Interviewer: This site on a GGDEF domain-containing protein from Chloroflexota combines an exposed strand edge, whose backbone offers hydrogen bonds, with a helix face that mixes small and charged side chains. How does a minibinder satisfy both?

The target is: MNQDALQRALLEGAGNPALLDPATGALSREAFILRVEEAAALGARLGYGIAAVVIEVQWPPPGTLLDAVLGELVDRVWAQGRRSDSIARLAVNRLALLLPATDRYGAARTATRLERLLSEPCRVGPRAVWPRLSLKVAGTPAGQPAAAADVLAVVDPC

The starting binder is: RRIRPRVLRYEVYEDDGERRLSVSIYEEDDDGNVSLKIVNYDLYEEDDDDDDDDDVFRVPFYDNDGRERTVRVRVRRR

The predicted pose of the binder on its target:
């Protein structure tokens, strides 16, 4: 399996496997990038910021239990979020919530609310699972118009 | 050094017959960068002081720089 074969597969299936993460229902990394660019362009025109909250699950480790926990977290975010918000899986243990029309300080308030929502145990079969999480905020500084760069760093944190 | 982690919330819960502590830790640097960490800590005898009013636990976590830090969590007794 080489890069040419992978690139061909992505081009042929551009709308299907590149859109959603099947384990969680969250957006794929590529779909998230497109949403960031769209929200940043709109924010720049309208004078609004853009932000993201990155959710990293540090326990449980990669595997079926982690996938179940991430799916539960995605469901919780969807139940409480605005329709304009998007949640994506950026890596095996990382989710990102995109917050259009929101600056860095608004994202910090959202992260605080998410902490309450995400601190509840996840039900996986008969078990209650208490994950270890880290939430980090990225976003437009207050009083500045949106740029995609304000949040795109979360896509490649290294 | 100026950035001091702060306990935002804690909850005592029971998992498989053992008492545990869930702690939410808030950090904000001078530039306004915010992070929150949710960690779990076992409440078994090695940290148990015999304080009739409250028990105080030193809960370890890793900060944004990867350094191990602790926060003090005062857990009320019943």

Designer: Every structure and binding effect discussed here is computed, not measured. The binder's third strand pairs with the target's edge, with Val34, Leu36 and Ile38 making backbone hydrogen bonds to target Val137, Leu135 and Leu133. Their side chains face the target's helix, where binder Arg9 and Ser24 engage Glu115. Residues numbered above 100 always belong to the target. Each round is compared with the baseline, the best design so far.

Interviewer: What happens with L36M+I38E+V39L?

Designer: It is predicted to be very harmful, and the binder has no reliable placement. Leu36 lay against Ala111, Glu115 and Leu135, Ile38 against Glu115, Ser119 and Leu133, and Val39 against Arg132. Glu38 would bring a negative charge beside Glu115, a plausible cause, though the three substitutions cannot be separated.

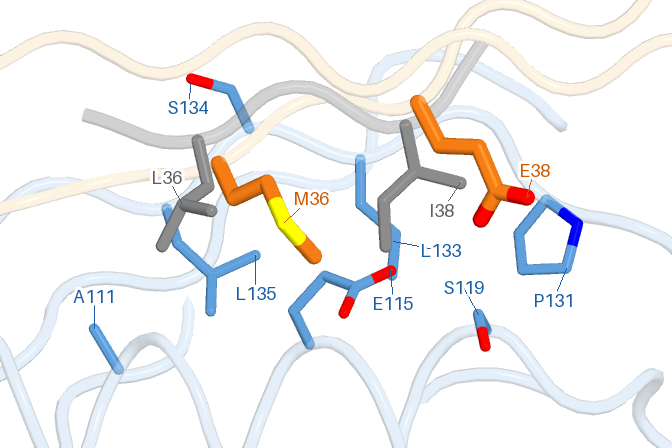
L36M and I38E laid onto the earlier pose near Ala111, Glu115, Leu133 and Leu135, with old side chains gray, new ones orange and target residues blue. Only one of the repeated predictions is pictured each time, with dashes for its possible hydrogen bonds; only those that persist from model to model count as bonds in the text.

Interviewer: And G32R+S35P?

Designer: The modelled interface deteriorates sharply, leaving the pose uncertain. Gly32 only grazed Arg104, while Ser35 rested against Lys136. Proline lacks an amide hydrogen and may distort the pairing strand, and Arg32 could repel Arg104. Either might be responsible.

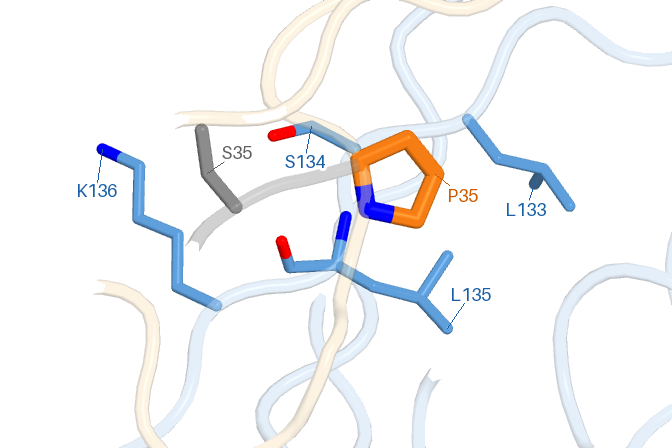
S35P laid onto the earlier pose beside the target stretch from Leu133 to Lys136.

Interviewer: How does R9Y+S22T+N64G fare?

Designer: It is predicted to weaken binding greatly, and no dependable complex emerges. Binder Ser22 had no lasting contact, and Asn64 only brushed Lys136. Arg9, although near the like-charged Arg116, formed a salt bridge with Glu115 and a hydrogen bond to Ser119. Tyrosine cannot supply that positive charge, making it the leading suspect.

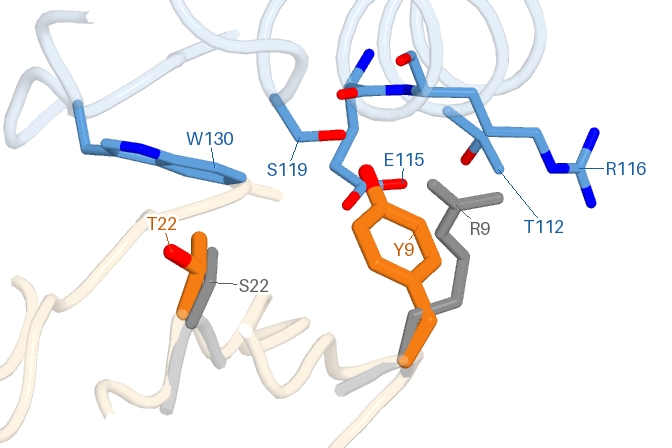
R9Y and S22T laid onto the earlier pose near Thr112, Glu115, Arg116, Ser119 and Trp130.

Interviewer: What about L36I?

Designer: The modelled interface improves greatly, and this becomes the baseline. Ile36 keeps the backbone bond to Leu135 and leucine's contacts with Ala111, Glu115 and Leu135, while also reaching Thr112. Isoleucine branches at its beta carbon, which favors strand geometry, so it may steady the pairing as well as fit the helix face.

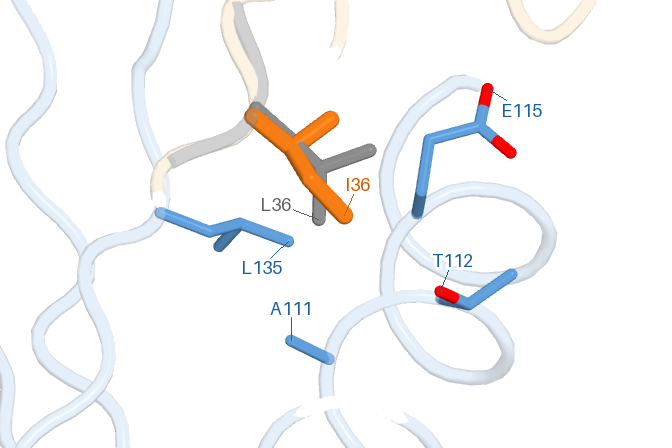
L36I among Ala111, Thr112, Glu115 and Leu135.

Interviewer: What does Y13M+R20F do?

Designer: This pair is predicted to be very harmful. Met13, on the binder's first strand, touches Trp130 as tyrosine did, and Phe20, on the second, meets it where arginine had no stable contact. However, binder Val39 loses Arg132, and Asn40 loses its hydrogen bond to the Pro131 backbone. Repacking around the tryptophan may disturb that end of the pairing strand.

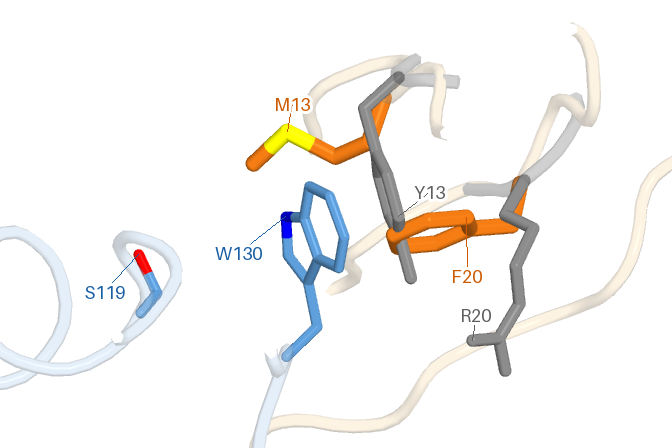
Y13M and R20F with Ser119 and Trp130.

Interviewer: And R9Y+Y13Q+N64G?

Designer: Binding is predicted to weaken drastically, with no trustworthy pose. Arg9's charge beside Glu115 goes, as does Tyr13's ring against Trp130, while Asn64 had no regular partner in this baseline. Both variants carrying R9Y collapse, but both also carry N64G, so arginine's importance remains an inference.

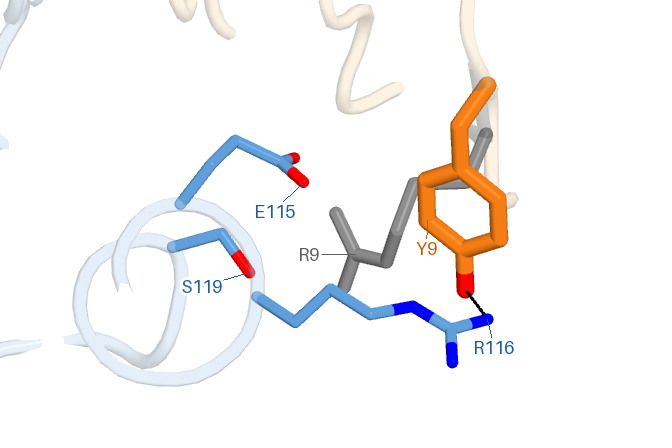
R9Y with Glu115, Arg116 and Ser119.

Interviewer: What about R20F alone?

Designer: It is predicted to be harmful. Neither arginine nor phenylalanine holds a contact with the target here, so the contacts do not explain the loss.

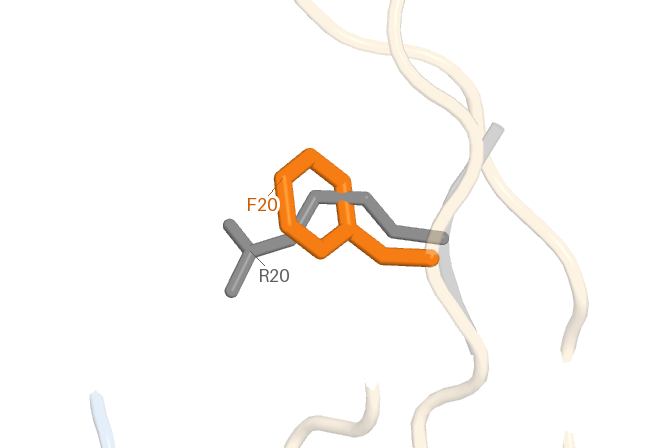
R20F, with no target residue close enough to draw.

Interviewer: How does Y13H+V34T+N40K turn out?

Designer: The modelled interface deteriorates badly. His13 still meets Trp130, and Thr34 preserves valine's contacts with Ala108 and Val137, including the backbone bond, though it brings a hydroxyl into a nonpolar spot. Lys40 gives up asparagine's hydrogen bonds to the Trp130 and Pro131 backbone, merely skimming target Trp59 and Trp130. Binder Asp15 also loses Trp130. Several costs may add up.

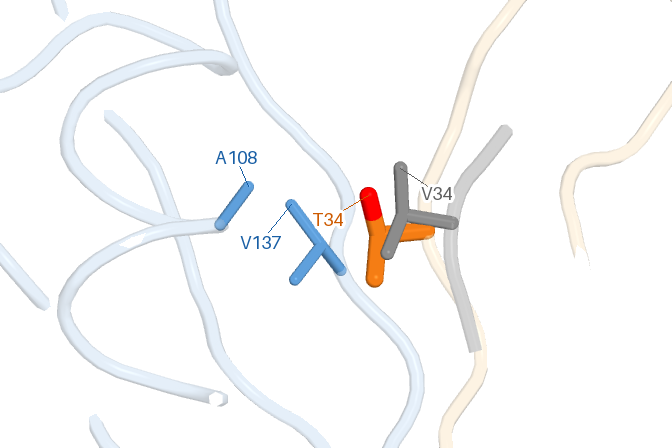
V34T beside Ala108 and Val137.

Interviewer: What follows from G32A+I36V+V39L?

Designer: It is predicted to be harmless, with no real gain, so the baseline stays. Ala32 still grazes Arg104, and Leu39 still meets Arg132. The smaller Val36 retains Glu115 and the backbone bond, but its side chain loses Ala111, Thr112 and Leu135. Elsewhere, binder Leu8 gains Thr112 and Glu115, and Arg20 reaches Trp130 as Asp15 leaves it. Those gains, or valine's own beta branch, may offset the lost packing.

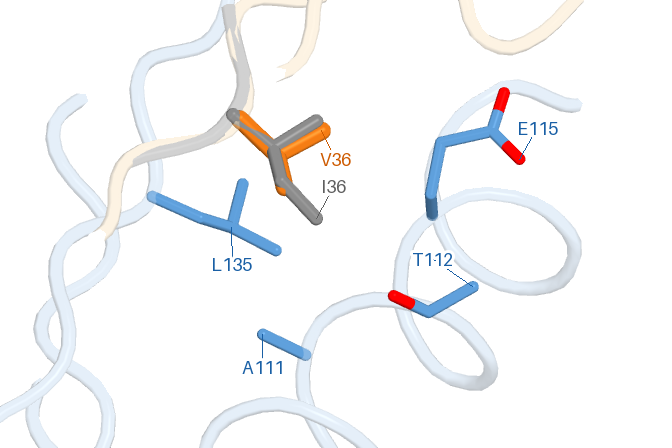
I36V among Ala111, Thr112, Glu115 and Leu135.

Interviewer: And I36Y?

Designer: Tyrosine is predicted to weaken binding. It keeps all of isoleucine's partners and even adds a hydrogen bond to Thr112, so a longer list of contacts need not mean a better fit. The ring may be too bulky between strand and helix, and it lacks the beta branch.

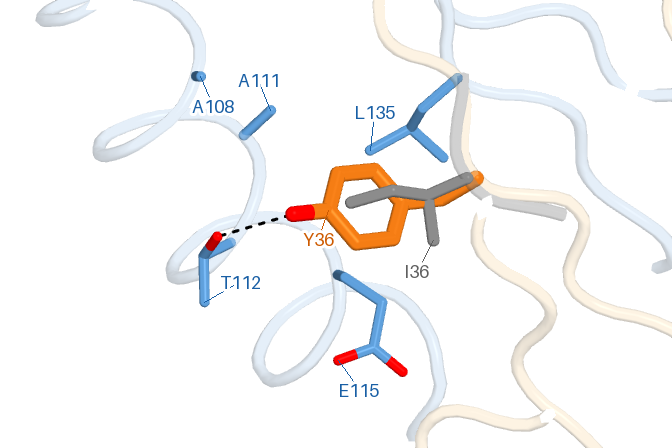
I36Y with Ala108, Ala111, Thr112, Glu115 and Leu135.

Interviewer: What about Y13N+I36L?

Designer: The modelled interface deteriorates. Asn13 still touches Trp130, and Arg20 now does too. Leu36 keeps Ala111, Glu115 and the backbone bond, but loses side-chain contact with Thr112 and Leu135. That agrees with the earlier preference for isoleucine, although Y13N may contribute.

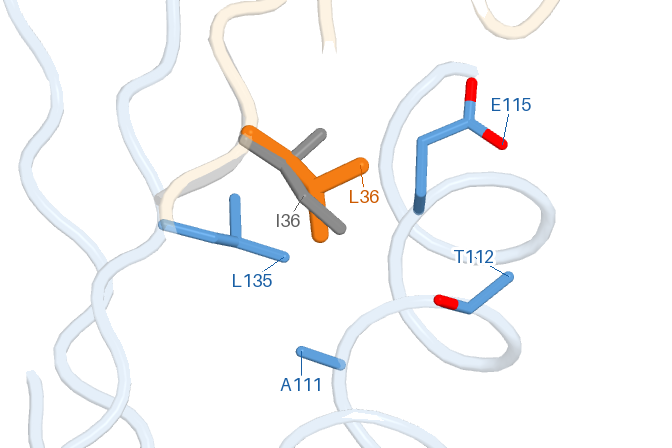
I36L among Ala111, Thr112, Glu115 and Leu135.

Interviewer: How does D31I do?

Designer: It is predicted to be harmless, but no better. Asp31, in a binder loop, only brushed Arg104, and Ile31 hydrogen-bonds to it through the backbone. The side chain at this peripheral position seems to matter little, and the substitution is not kept.

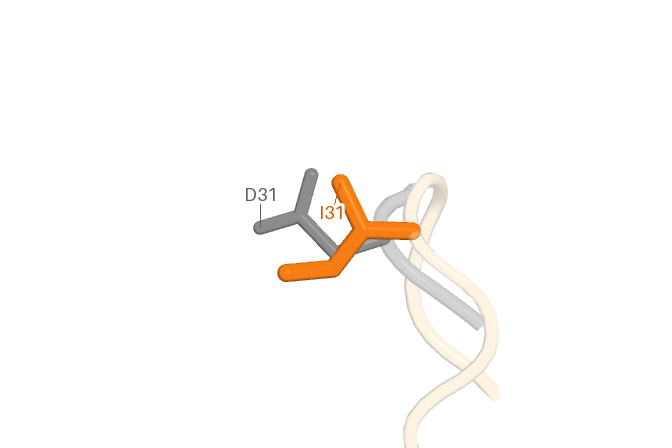
D31I, with no target residue near enough to show.

Interviewer: And R20F+N40P+E68D?

Designer: The combination is predicted to be helpful, and all three enter the baseline. Pro40 trades asparagine's hydrogen bonds for packing against Trp130, Pro131 and Arg132. Phe20 meets Trp130, where arginine had no lasting hold, while position 68, on the binder's fifth strand, stays clear of the target. Binder Tyr13 also gains Pro121, and Ile38 gains Leu118.

Since R20F alone was unfavorable, its value appears to depend on its neighbors. Proline may help form a nonpolar cluster around Trp130, but no variant isolates its contribution.

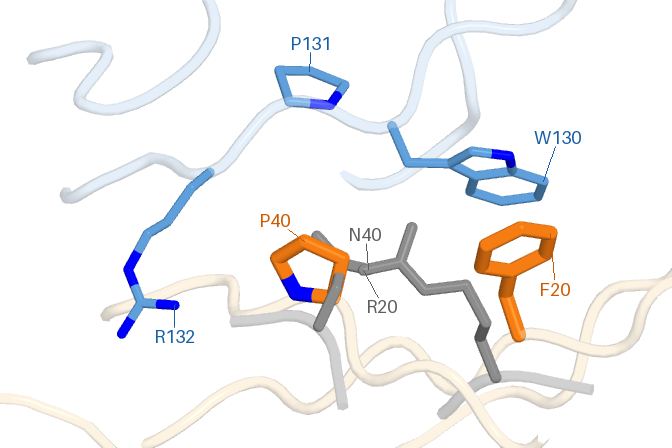
N40P and R20F with Trp130, Pro131 and Arg132.

Interviewer: What does E11Q do?

Designer: The modelled interface is essentially unchanged, and so the baseline stands. Neither side chain at this first-strand position engages the target consistently, which may be why removing the charge makes little difference.

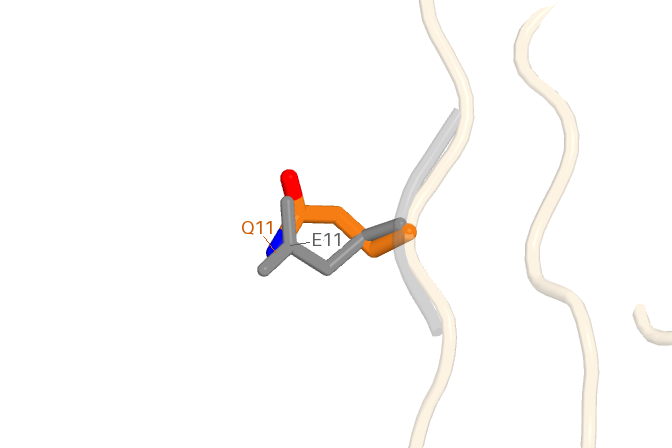
E11Q, with no target residue within drawing range.

Interviewer: And Y26F?

Designer: This one is predicted to be harmless, without earning a place in the baseline. Neither ring on the binder's second strand has a regular target partner, and the hydroxyl appears dispensable.

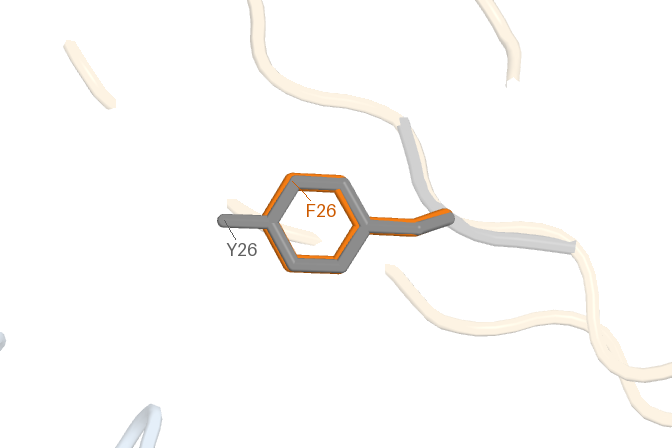
Y26F, with no target residue close enough to appear.

Interviewer: What about S22Q?

Designer: Predicted binding stays about level, so serine remains. Ser22 only skimmed Ser119, whereas the longer glutamine lies against it and hydrogen-bonds to its backbone. The new bond may just repay the cost of fixing a flexible side chain and stripping away its water.

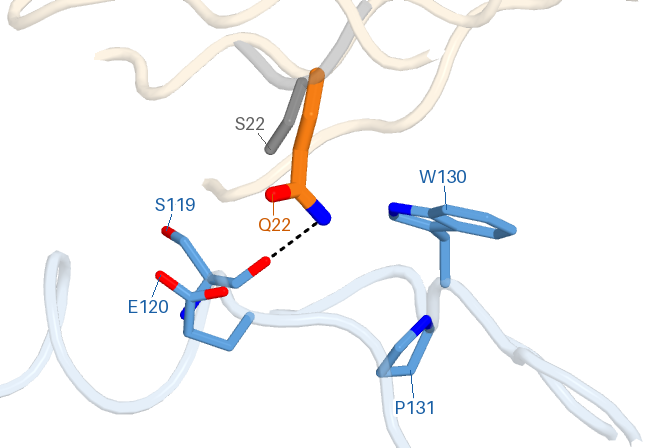
S22Q with Ser119, Glu120, Trp130 and Pro131.

Interviewer: How does D50P+F61Y fare?

Designer: It is predicted to strengthen binding, and both are kept. Position 50, in a binder loop, has no sustained target contact before or after. Tyr61, on the fourth strand, only grazes Arg132, as phenylalanine did. The gains lie elsewhere: binder Lys37 hydrogen-bonds to Ser134 and Asn64 to Lys136, although Lys37 also comes near the positive charge of Lys136. The effect may be indirect, through the binder's shape, and cannot be assigned to either substitution.

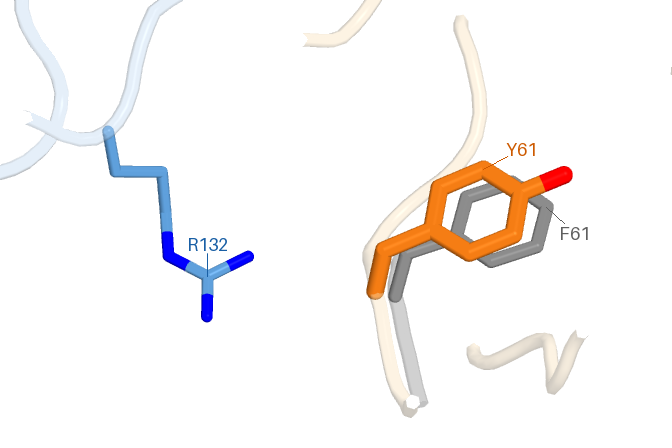
F61Y beside Arg132.

Interviewer: Which design is best overall?

Designer: The one carrying R20F+L36I+N40P+D50P+F61Y+E68D. It is predicted to bind far better than the start, with a confidently modelled interface.

Its sequence is: RRIRPRVLRYEVYEDDGERFLSVSIYEEDDDGNVSIKIVPYDLYEEDDDPDDDDDVFRVPYYDNDGRDRTVRVRVRRR

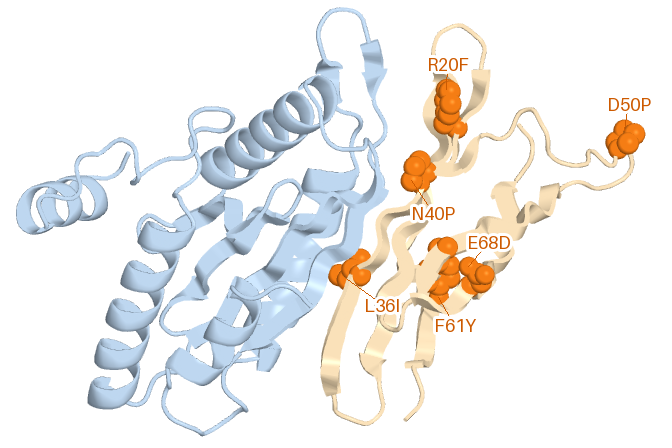
The whole final complex, with the target pale blue, the binder pale orange and side chains that differ from the start as orange spheres.

Interviewer: So what does this target want from a binder?

Designer: The predictions favor a strand that pairs with target Leu133, Leu135 and Val137 and presents nonpolar, beta-branched side chains, here Val34, Ile36 and Ile38. Position 36 has the clearest evidence: isoleucine beats leucine and tyrosine, while valine is tolerated alongside other substitutions.

Around that strand, the best model puts a positive charge, Arg9, and a hydroxyl, Ser24, beside Glu115. It surrounds Trp130 with the rings of Tyr13, Phe20 and Pro40, helped by Asp15, and adds polar contacts from Lys37 and Asn64. Phe20 is favored only in combination.

The predictions suggest avoiding an acid at binder position 38, proline in the middle of the pairing strand, and replacement of Arg9 or Tyr13, though these warnings all come from combined substitutions. An extra hydrogen bond, as with Gln22 or Tyr36, is not enough to improve predicted binding.